# Binder design against pantothenate kinase from Donghicola mangrovi

The starting design is a minibinder of 66 residues, with three helices joined by loops. How it sits on the target is an open question, because the prediction gives it no position that can be trusted. The target is pantothenate kinase from Donghicola mangrovi, an enzyme of the family that begins coenzyme A synthesis. All structures here are computed, and every change in binding is a prediction, not a measurement.

Target sequence: MSQVASSIGGLYAFDLGNSRFAFGLCTHEDLSGGPNAIRQFVRLFDKITPKPLATIDSILALPVLNSVLMPLDDMPEARLIARVPVPAHFAAAPRFRMGGGGLGPYWLVEGIGIEAEFVEGPVTEAEVAATPDIVDYGIAEIRQLYEFRLTPQRLFELNARLDALDQMMDAL

Starting binder sequence: SIFGYTKEEAKEFLEELLSHNIILRSYNREDNKVLNALLGIRPDGTPMTPEEKEEAIKKIIEILKQ

The predicted pose of the binder on its target:
């Protein structure tokens, strides 16, 4: 991998297996871990295709299924297919949710890498649920996002049920 | 029930997770004992043997029967 090229603006095709492909646009990079631990924030578009080919404009017009941090440099299943200017609606500093699963307390973080800061003031459960989580995703997790159509909200709801179950186990 | 869950609903949810091998993500994942059992991870972060994982899941199911 060339160290002179940023992944920002990279449009990638992801091999989901079984002749299924998805597309994602890298809009931000977290460089705080150094050159061997770069994490890319990728907007994963809500479509599965039988080939790793589509027109750029058709991909960029799709709704986003989820946006996740991932180590693109370590993902042979991801292939760069184009480099595009980042659309203005993706350029703002991203937000991430963190904290106690579905039961709280929750925090929002704005920004990426060393510039990330906690969002001050009260946050609502609805805001948190709509926000991508701060956890890194590998290819196995990305495949699951598409298999089960896991938006940030649906993933939040699944984690809330898991946390409730864990608390039930503690009370017994 | 806790948070609108009955024990039977919790058991059904656990069985759904097991059958689909769904990957769940939470910032506090390493503290969730149910998630760790599903992933086969011991409290110290090392992998469980298959036998340990089966026993941990059986214990969770047994508690939910009560």
């Amino acid at each position: 991998m060339s160290q002179v090229a940023s992944s920002i603006g990279g449009l990638y095709a992801f091999d989901l297996g079984n002749s299924r492909f998805a597309f994602g646009l890298c809009t931000h990079e977290d460089l705080s871990g150094g050159p061997n631990a770069i994490r890319q924030f990728v907007r994963l578009f809500d479509k599965i295709t039988p080939k790793p080919l589509a027109t750029i404009d058709s991909i960029l017009a799709l709704p986003v299924l989820n946006s996740v941090l991932m180590p693109l440099d370590d993902m042979p299943e991801a292939r760069l297919i184009a480099r595009v200017p980042v659309p203005a609606h993706f350029a703002a500093a991203p937000r991430f949710r963190m904290g106690g699963g579905g039961l709280g307390p929750y925090w929002l973080v704005e920004g990426i890498g060393i510039e990330a800061e906690f969002v001050e003031g009260p946050v609502t459960e609805a805001e948190v649920a709509a926000t991508p989580d701060i956890v890194d995703y590998g290819i196995a997790e990305i495949r699951q996002l598409y298999e089960f159509r896991l938006t940030p909200q649906r993933l939040f709801e699944l984690n809330a049920r898991l946390d409730a179950l864990d608390q039930m186990m503690d009370a017994l | 029930s806790i948070f609108g869950y009955t024990k039977e609903e919790a058991k059904e949810f656990l069985e759904e997770l097991l059958s689909h091998n769904i990957i769940l993500r939470s910032y506090n994942r390493e503290d969730n004992k149910v998630l760790n059992a599903l992933l086969g991870i011991r409290p110290d972060g090392t992998p469980m043997t298959p036998e340990e994982k089966e026993e941990a899941i059986k214990k969770i199911i047994e508690i939910l029967k009560q």

Each mutant below is compared with the parent, the best design so far. The first parent is the starting design.

1. L24 sits in the binder's first helix. What happens on replacement of L to M at position 24, one flexible hydrophobic side chain for another? The modelled interaction gets weaker, so the parent keeps its leucine. Neither the parent nor the mutant has a reliable predicted placement, so there are no contacts to explain the drop.

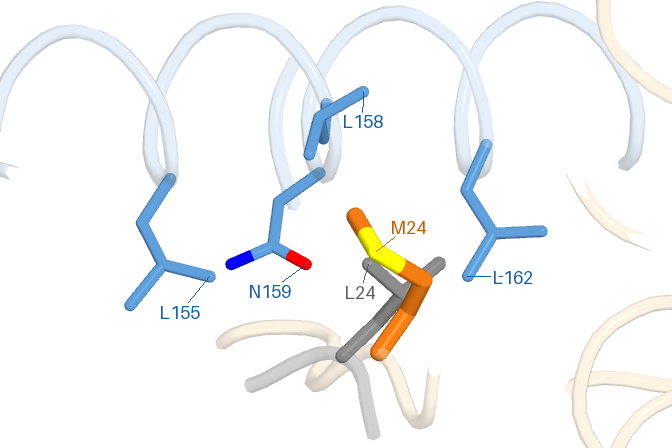
Close-up of L to M at position 24, with the old side chain gray, the new one orange and target residues L155, L158, N159 and L162 blue. Only one of the repeated predictions is pictured each time, with dashes for its possible hydrogen bonds; the text goes by what most predictions agree on, which may be fewer bonds.

2. Suppose the same L to M at position 24 is joined by L to A at position 64, which trims a large side chain in the third helix to a small one. Does the pair help? The modelled interaction gets weaker again, and neither replacement is kept. Alanine offers less hydrophobic surface than leucine, which may contribute, but the placement is still uncertain and the two effects cannot be separated.

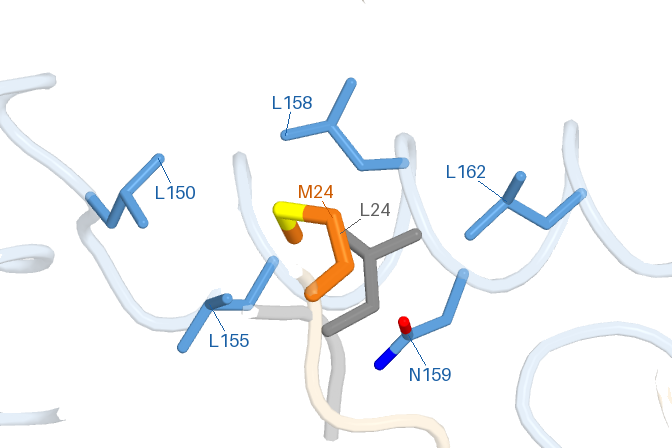
Close-up of L to M at position 24, with target residues L150, L155, L158, N159 and L162.

3. The next mutant moves hydrophobic bulk around: A to L at position 10 in the first helix, and L to N at position 35 in the second. What does the exchange do? It leaves the modelled interaction weaker, and the parent is unchanged. Position 35 turns from hydrophobic to polar, a plausible cost, yet without a dependable pose neither replacement can be singled out.

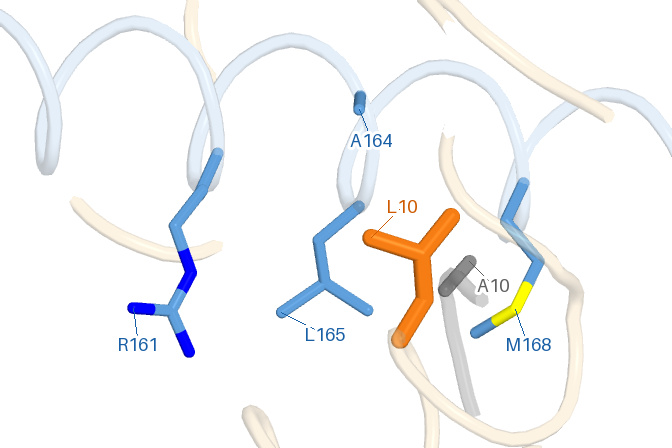
Close-up of A to L at position 10, with target residues R161, A164, L165 and M168.

4. How does the design respond to T to M at position 6, in the loop before the first helix, together with L to S at position 24? Once more the modelled interaction weakens, and both replacements are dropped. Serine is small and polar where leucine is large and hydrophobic, which may matter here. The contacts cannot confirm it, since neither design is placed with confidence.

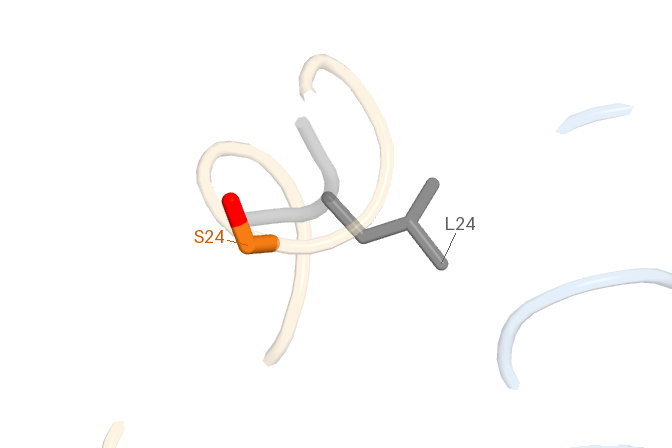
Close-up of L to S at position 24, with the old binder laid onto the new pose and no target residue close enough to be drawn.

5. F13 lies in the first helix. Can a flexible, unbranched side chain stand in for its aromatic ring, with F to M at position 13? The mutant's modelled interaction is weaker, so the phenylalanine stays. Losing the ring is a possible reason, but the contacts of both versions remain unresolved.

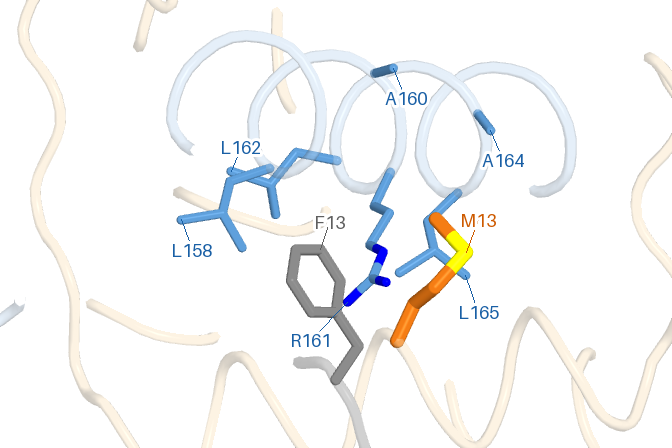
Close-up of F to M at position 13, with target residues L158, A160, R161, L162, A164 and L165.

6. In the third helix, I60 is a branched hydrophobic residue. What follows from I to M at position 60? The modelled interaction gets far stronger, and the mutant becomes the new parent. The binder now has a confident predicted placement, in which M60 rests against the target's M169. Methionine's longer, more flexible side chain may suit that neighbor, though the old isoleucine has no reliable contacts to compare.

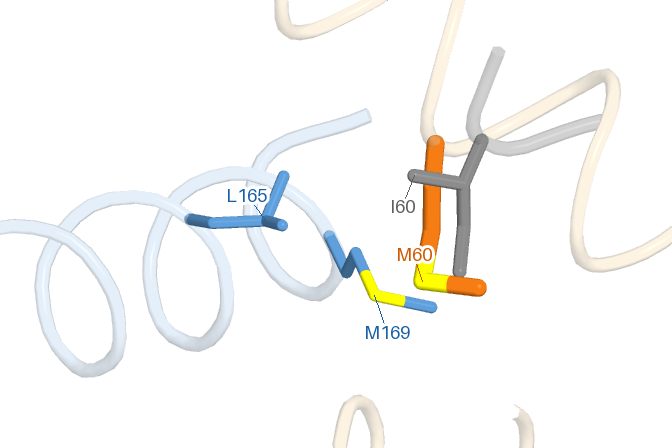
Close-up of I to M at position 60, with the old binder laid onto the new pose and target residues L165 and M169.

7. With M60 in place, position 13 is tested again, now with F to Y, which keeps the ring and adds a hydroxyl. How does it fare? Much worse: the modelled interaction gets far weaker, and F13 is retained. In the parent, F13 lies against the target's R161; in the mutant the whole binder loses its confident placement. The added polarity may be unwelcome here, but the contacts cannot show how.

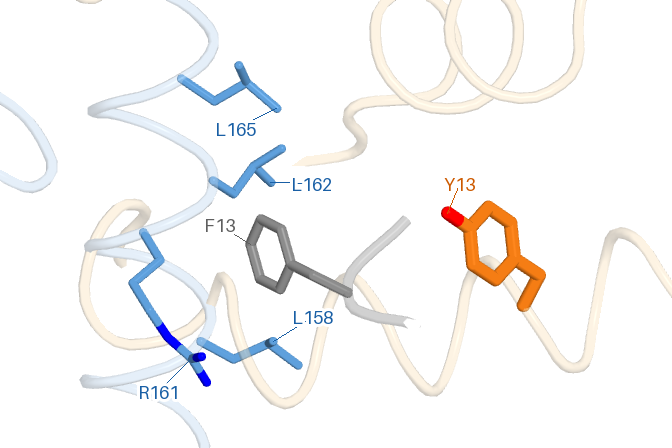
Close-up of F to Y at position 13, with the mutant laid onto the parent's pose and target residues L158, R161, L162 and L165.

8. Two loop residues change together: F to W at position 3, a larger aromatic, and N to S at position 28, a smaller polar residue. What is the effect? The modelled interaction becomes far weaker, and the parent stands. There, F3 nestles among the target's R161, A164, L165 and M168, while N28 hydrogen-bonds to N159. The mutant has no trustworthy pose. Tryptophan's extra size may be a poor fit, but the serine could share the blame.

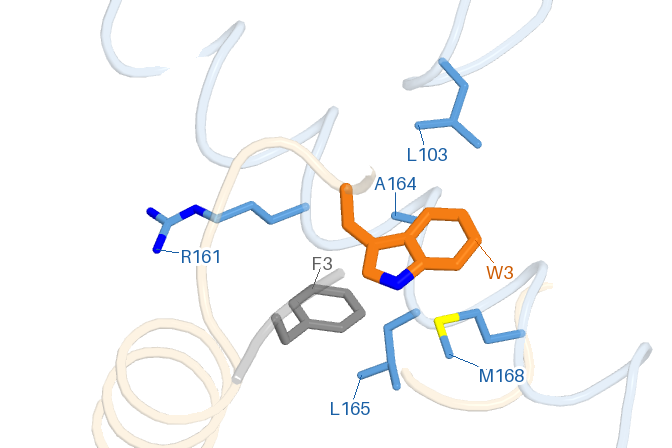
Close-up of F to W at position 3, with the mutant laid onto the parent's pose and target residues L103, R161, A164, L165 and M168.

9. Now three replacements arrive at once: S to E at position 19 and N to L at position 21, both in the first helix, and N to S at position 32 in the following loop. Where does this lead? To a stronger modelled interaction, and all three are carried forward. E19 keeps its backbone hydrogen bond to the target's Q144 and adds contact with F148. L21, like N21, only grazes Q144. S32 hydrogen-bonds to D166, which N32 merely lay against. Elsewhere, Y27 gains a hydrogen bond to Y137, and R29 gains one to N159 along with contact on L162. In exchange, I22 loses its backbone hydrogen bond to Q144, S26 its contact with E141, and N28 its hydrogen bond to N159. The new polar contacts may help, but the gain belongs to the trio as a whole.

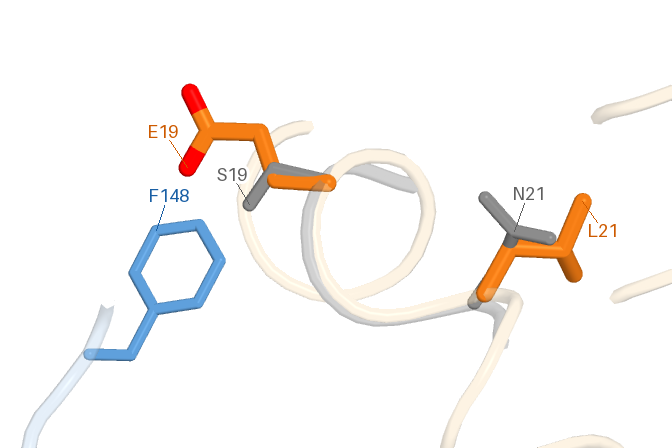
Close-up of S to E at position 19 and N to L at position 21, with target residue F148.

10. N28 in the new parent has no lasting contact with the target. Is there room for a large aromatic, N to Y at position 28? The modelled interaction gets far weaker, and N28 remains. Y28 finds no lasting contact either, and the nearby S26 loses its hydrogen bond to E141. These small changes do not account for so large a drop.

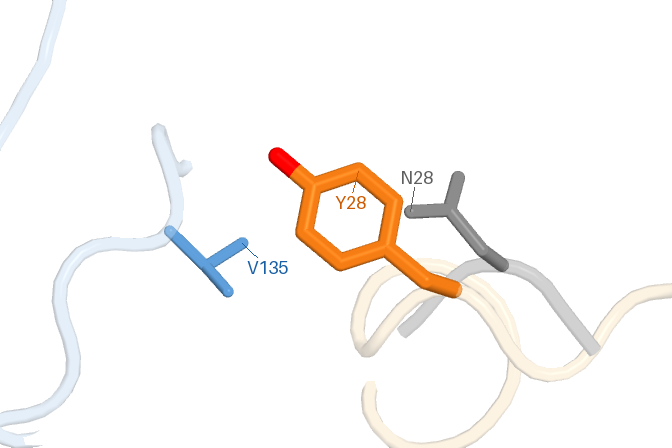
Close-up of N to Y at position 28, with target residue V135.

11. Y5 sits in the loop before the first helix. What does Y to V at position 5 do, swapping a ring with a hydroxyl for a small hydrophobic side chain? It makes the modelled interaction weaker, so the tyrosine stays. Y5 hydrogen-bonds to the target's R161, and V5 makes no lasting contact. I2 picks up contact with R161 and A164, but F3 lets go of R161 and I63 of L172. The likely reason is that valine's side chain cannot hydrogen-bond.

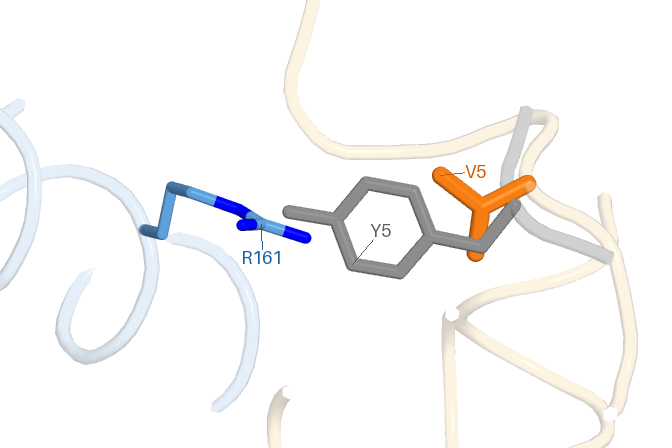
Close-up of Y to V at position 5, with target residue R161.

12. Consider H to Y at position 20 in the first helix, S to N at position 32 in the loop, which restores the original residue, and V to L at position 34 in the second helix. Do they work together? They do not: the modelled interaction gets far weaker, and the parent is untouched. It has H20 against F148, L150 and L158, S32 hydrogen-bonded to D166, and V34 against L162, L165 and D166 with a backbone hydrogen bond to D166. The mutant has no dependable pose. Both Y and L are bulkier than what they replace, which may crowd the interface, but no single replacement can be blamed.

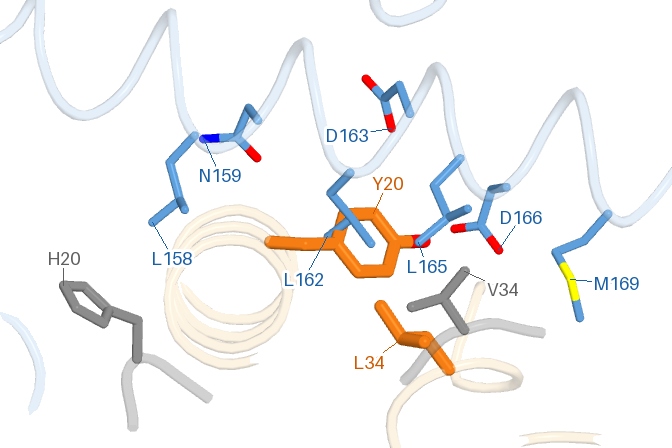
Close-up of H to Y at position 20 and V to L at position 34, with the mutant laid onto the parent's pose and target residues L158, N159, L162, D163, L165, D166 and M169.

13. At the end of the first helix, can a polar, non-aromatic side chain replace Y27, with Y to Q at position 27? The modelled interaction gets weaker, and Y27 is kept. Y27 touches D133, V135 and N159 and hydrogen-bonds to Y137. Q27 hydrogen-bonds to D133, Y137 and N159 and still touches V135, while E16 gains a salt bridge with R161. S26 trades its hydrogen bond to E141 for simple contact. More polar contacts do not rescue the mutant, so the missing aromatic ring may be what costs it.

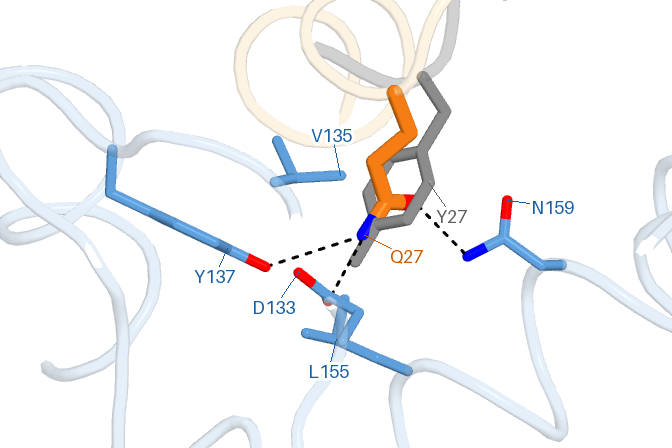
Close-up of Y to Q at position 27, with target residues D133, V135, Y137, L155 and N159.

14. What comes of pairing E to P at position 16, in the first helix, with I to H at position 63, in the third? A far weaker modelled interaction, and neither is kept. E16 lies against L158, which P16 hardly reaches. I63 touches L165, M168, M169 and L172, but H63 keeps only M169 and L172. F3 also loses R161, A164 and L165, despite new contacts to R161 from E12, F13 and L17. Histidine's polarity may suit this hydrophobic patch poorly, though proline, which often disturbs helices, may be equally at fault.

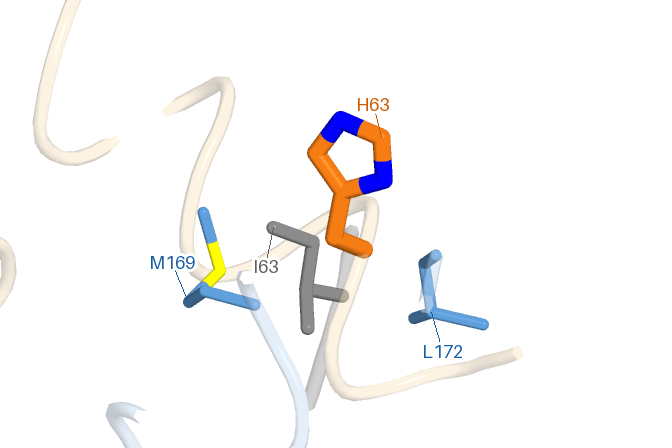
Close-up of I to H at position 63, with the old binder laid onto the new pose and target residues M169 and L172.

15. Two polar residues are altered next: S to A at position 26, near the end of the first helix, and K to Q at position 59 in the third. What is the result? The modelled interaction gets stronger, and both replacements enter the parent. Yet contacts shrink. S26 touches Y137 and hydrogen-bonds to E141, whereas A26 only skims V135, D136 and E141. K59 reaches M169 and L172, and Q59 only L172. The contacts therefore leave the gain unexplained, and it cannot be divided between the two.

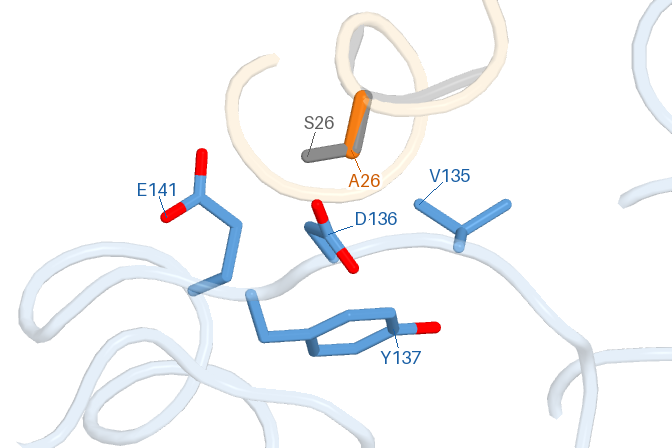
Close-up of S to A at position 26, with target residues V135, D136, Y137 and E141.

16. Position 63 returns, this time with I to L, a side chain of the same size but different branching. Is that close enough? The modelled interaction gets far weaker, and I63 stays. I63 touches L165, M168 and M169; L63 keeps M169, gains L172 and loses the other two. F3 also comes away from A164 and L165, and I22 from Q144, while E16 gains a salt bridge with R154 and I23 gains contact with Q144. Since leucine is just as hydrophobic in character, side-chain shape probably matters here as well as polarity.

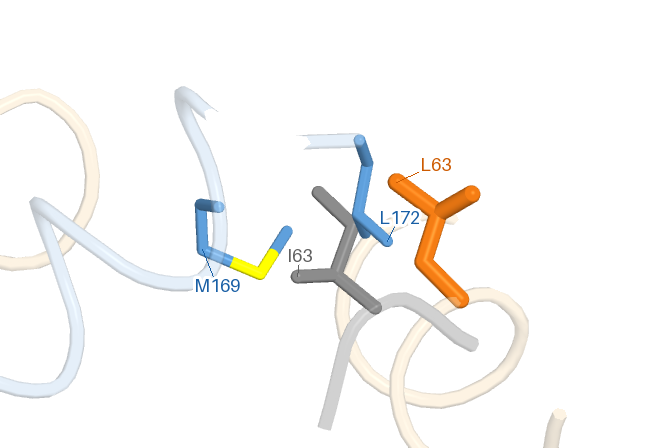
Close-up of I to L at position 63, with the old binder laid onto the new pose and target residues M169 and L172.

17. What if H to F at position 20, L to I at position 35 and Q to R at position 66, the last residue, are combined? The modelled interaction falls far below the parent's, and none is adopted. The parent has H20 against F148, L150 and L158, L35 against L162, and Q66 just brushing M168. The mutant loses its reliable placement, so the contacts do not reveal which replacement does the harm.

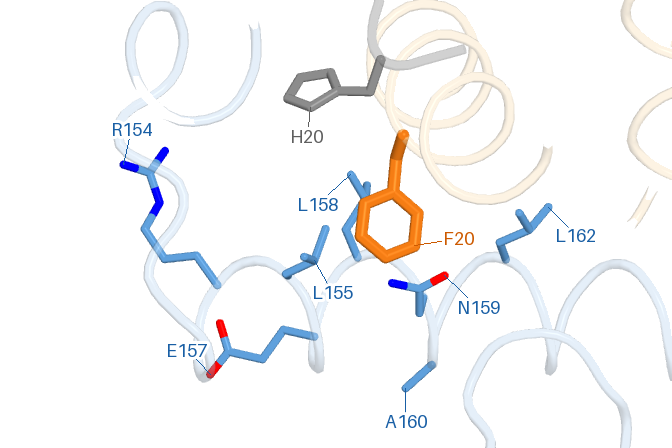
Close-up of H to F at position 20, with the mutant laid onto the parent's pose and target residues R154, L155, E157, L158, N159, A160 and L162.

18. Three charged residues lose their charge together: E to Q at position 16 in the first helix, R to I at position 29 in the loop, and K to Q at position 33 in the second helix. How does the binder cope? Its modelled interaction gets far weaker, and the parent keeps all three charges. There, E16 forms a salt bridge with R161, R29 with D163 and K33 with D170. The mutant has no confident pose. Losing these charge pairs is the likely reason, though not which pair matters most.

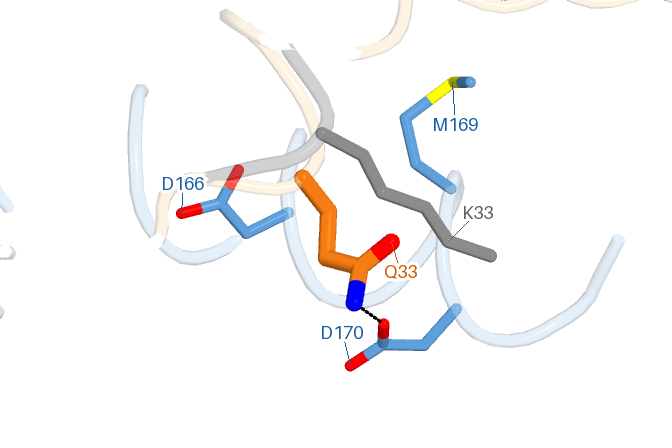
Close-up of K to Q at position 33, with target residues D166, M169 and D170.

The best design overall is therefore the parent that came out of S26A and K59Q. It also carries I60M, S19E, N21L and N32S, and its modelled interaction is far stronger than the starting design's.

Final binder sequence: SIFGYTKEEAKEFLEELLEHLIILRAYNREDSKVLNALLGIRPDGTPMTPEEKEEAIKQMIEILKQ

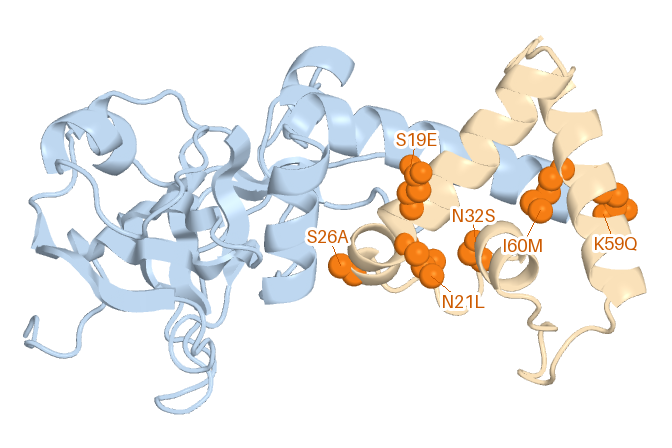
The whole final complex, with the target pale blue, the binder pale orange and the side chains that differ from the start shown as orange spheres.

What, then, does this target want from a binder? The predictions favor hydrophobic side chains facing its leucines and methionines: M60 and I63 beside L165 and M169, with V34 and L35 around L162. Position 63 is demanding, since even leucine is predicted to do worse there. L24 also seems worth keeping, although it was tested only before the pose could be trusted.

Around the target's R161, the predictions favor aromatic residues at positions 3, 5 and 13, with Y5 supplying a hydrogen bond and F13 better without a hydroxyl. Y27 should stay aromatic, beside V135 and Y137. H20 appears best left alone, though its replacements were never tried singly.

Charge should complement the target: an acid at position 16 for R161, and bases at positions 29 and 33 for D163 and D170. The evidence for these comes from joint replacements, so their separate worth is uncertain. What the predictions advise against is a bulky aromatic at position 28, a polar residue at position 63, and neutralizing those charges together.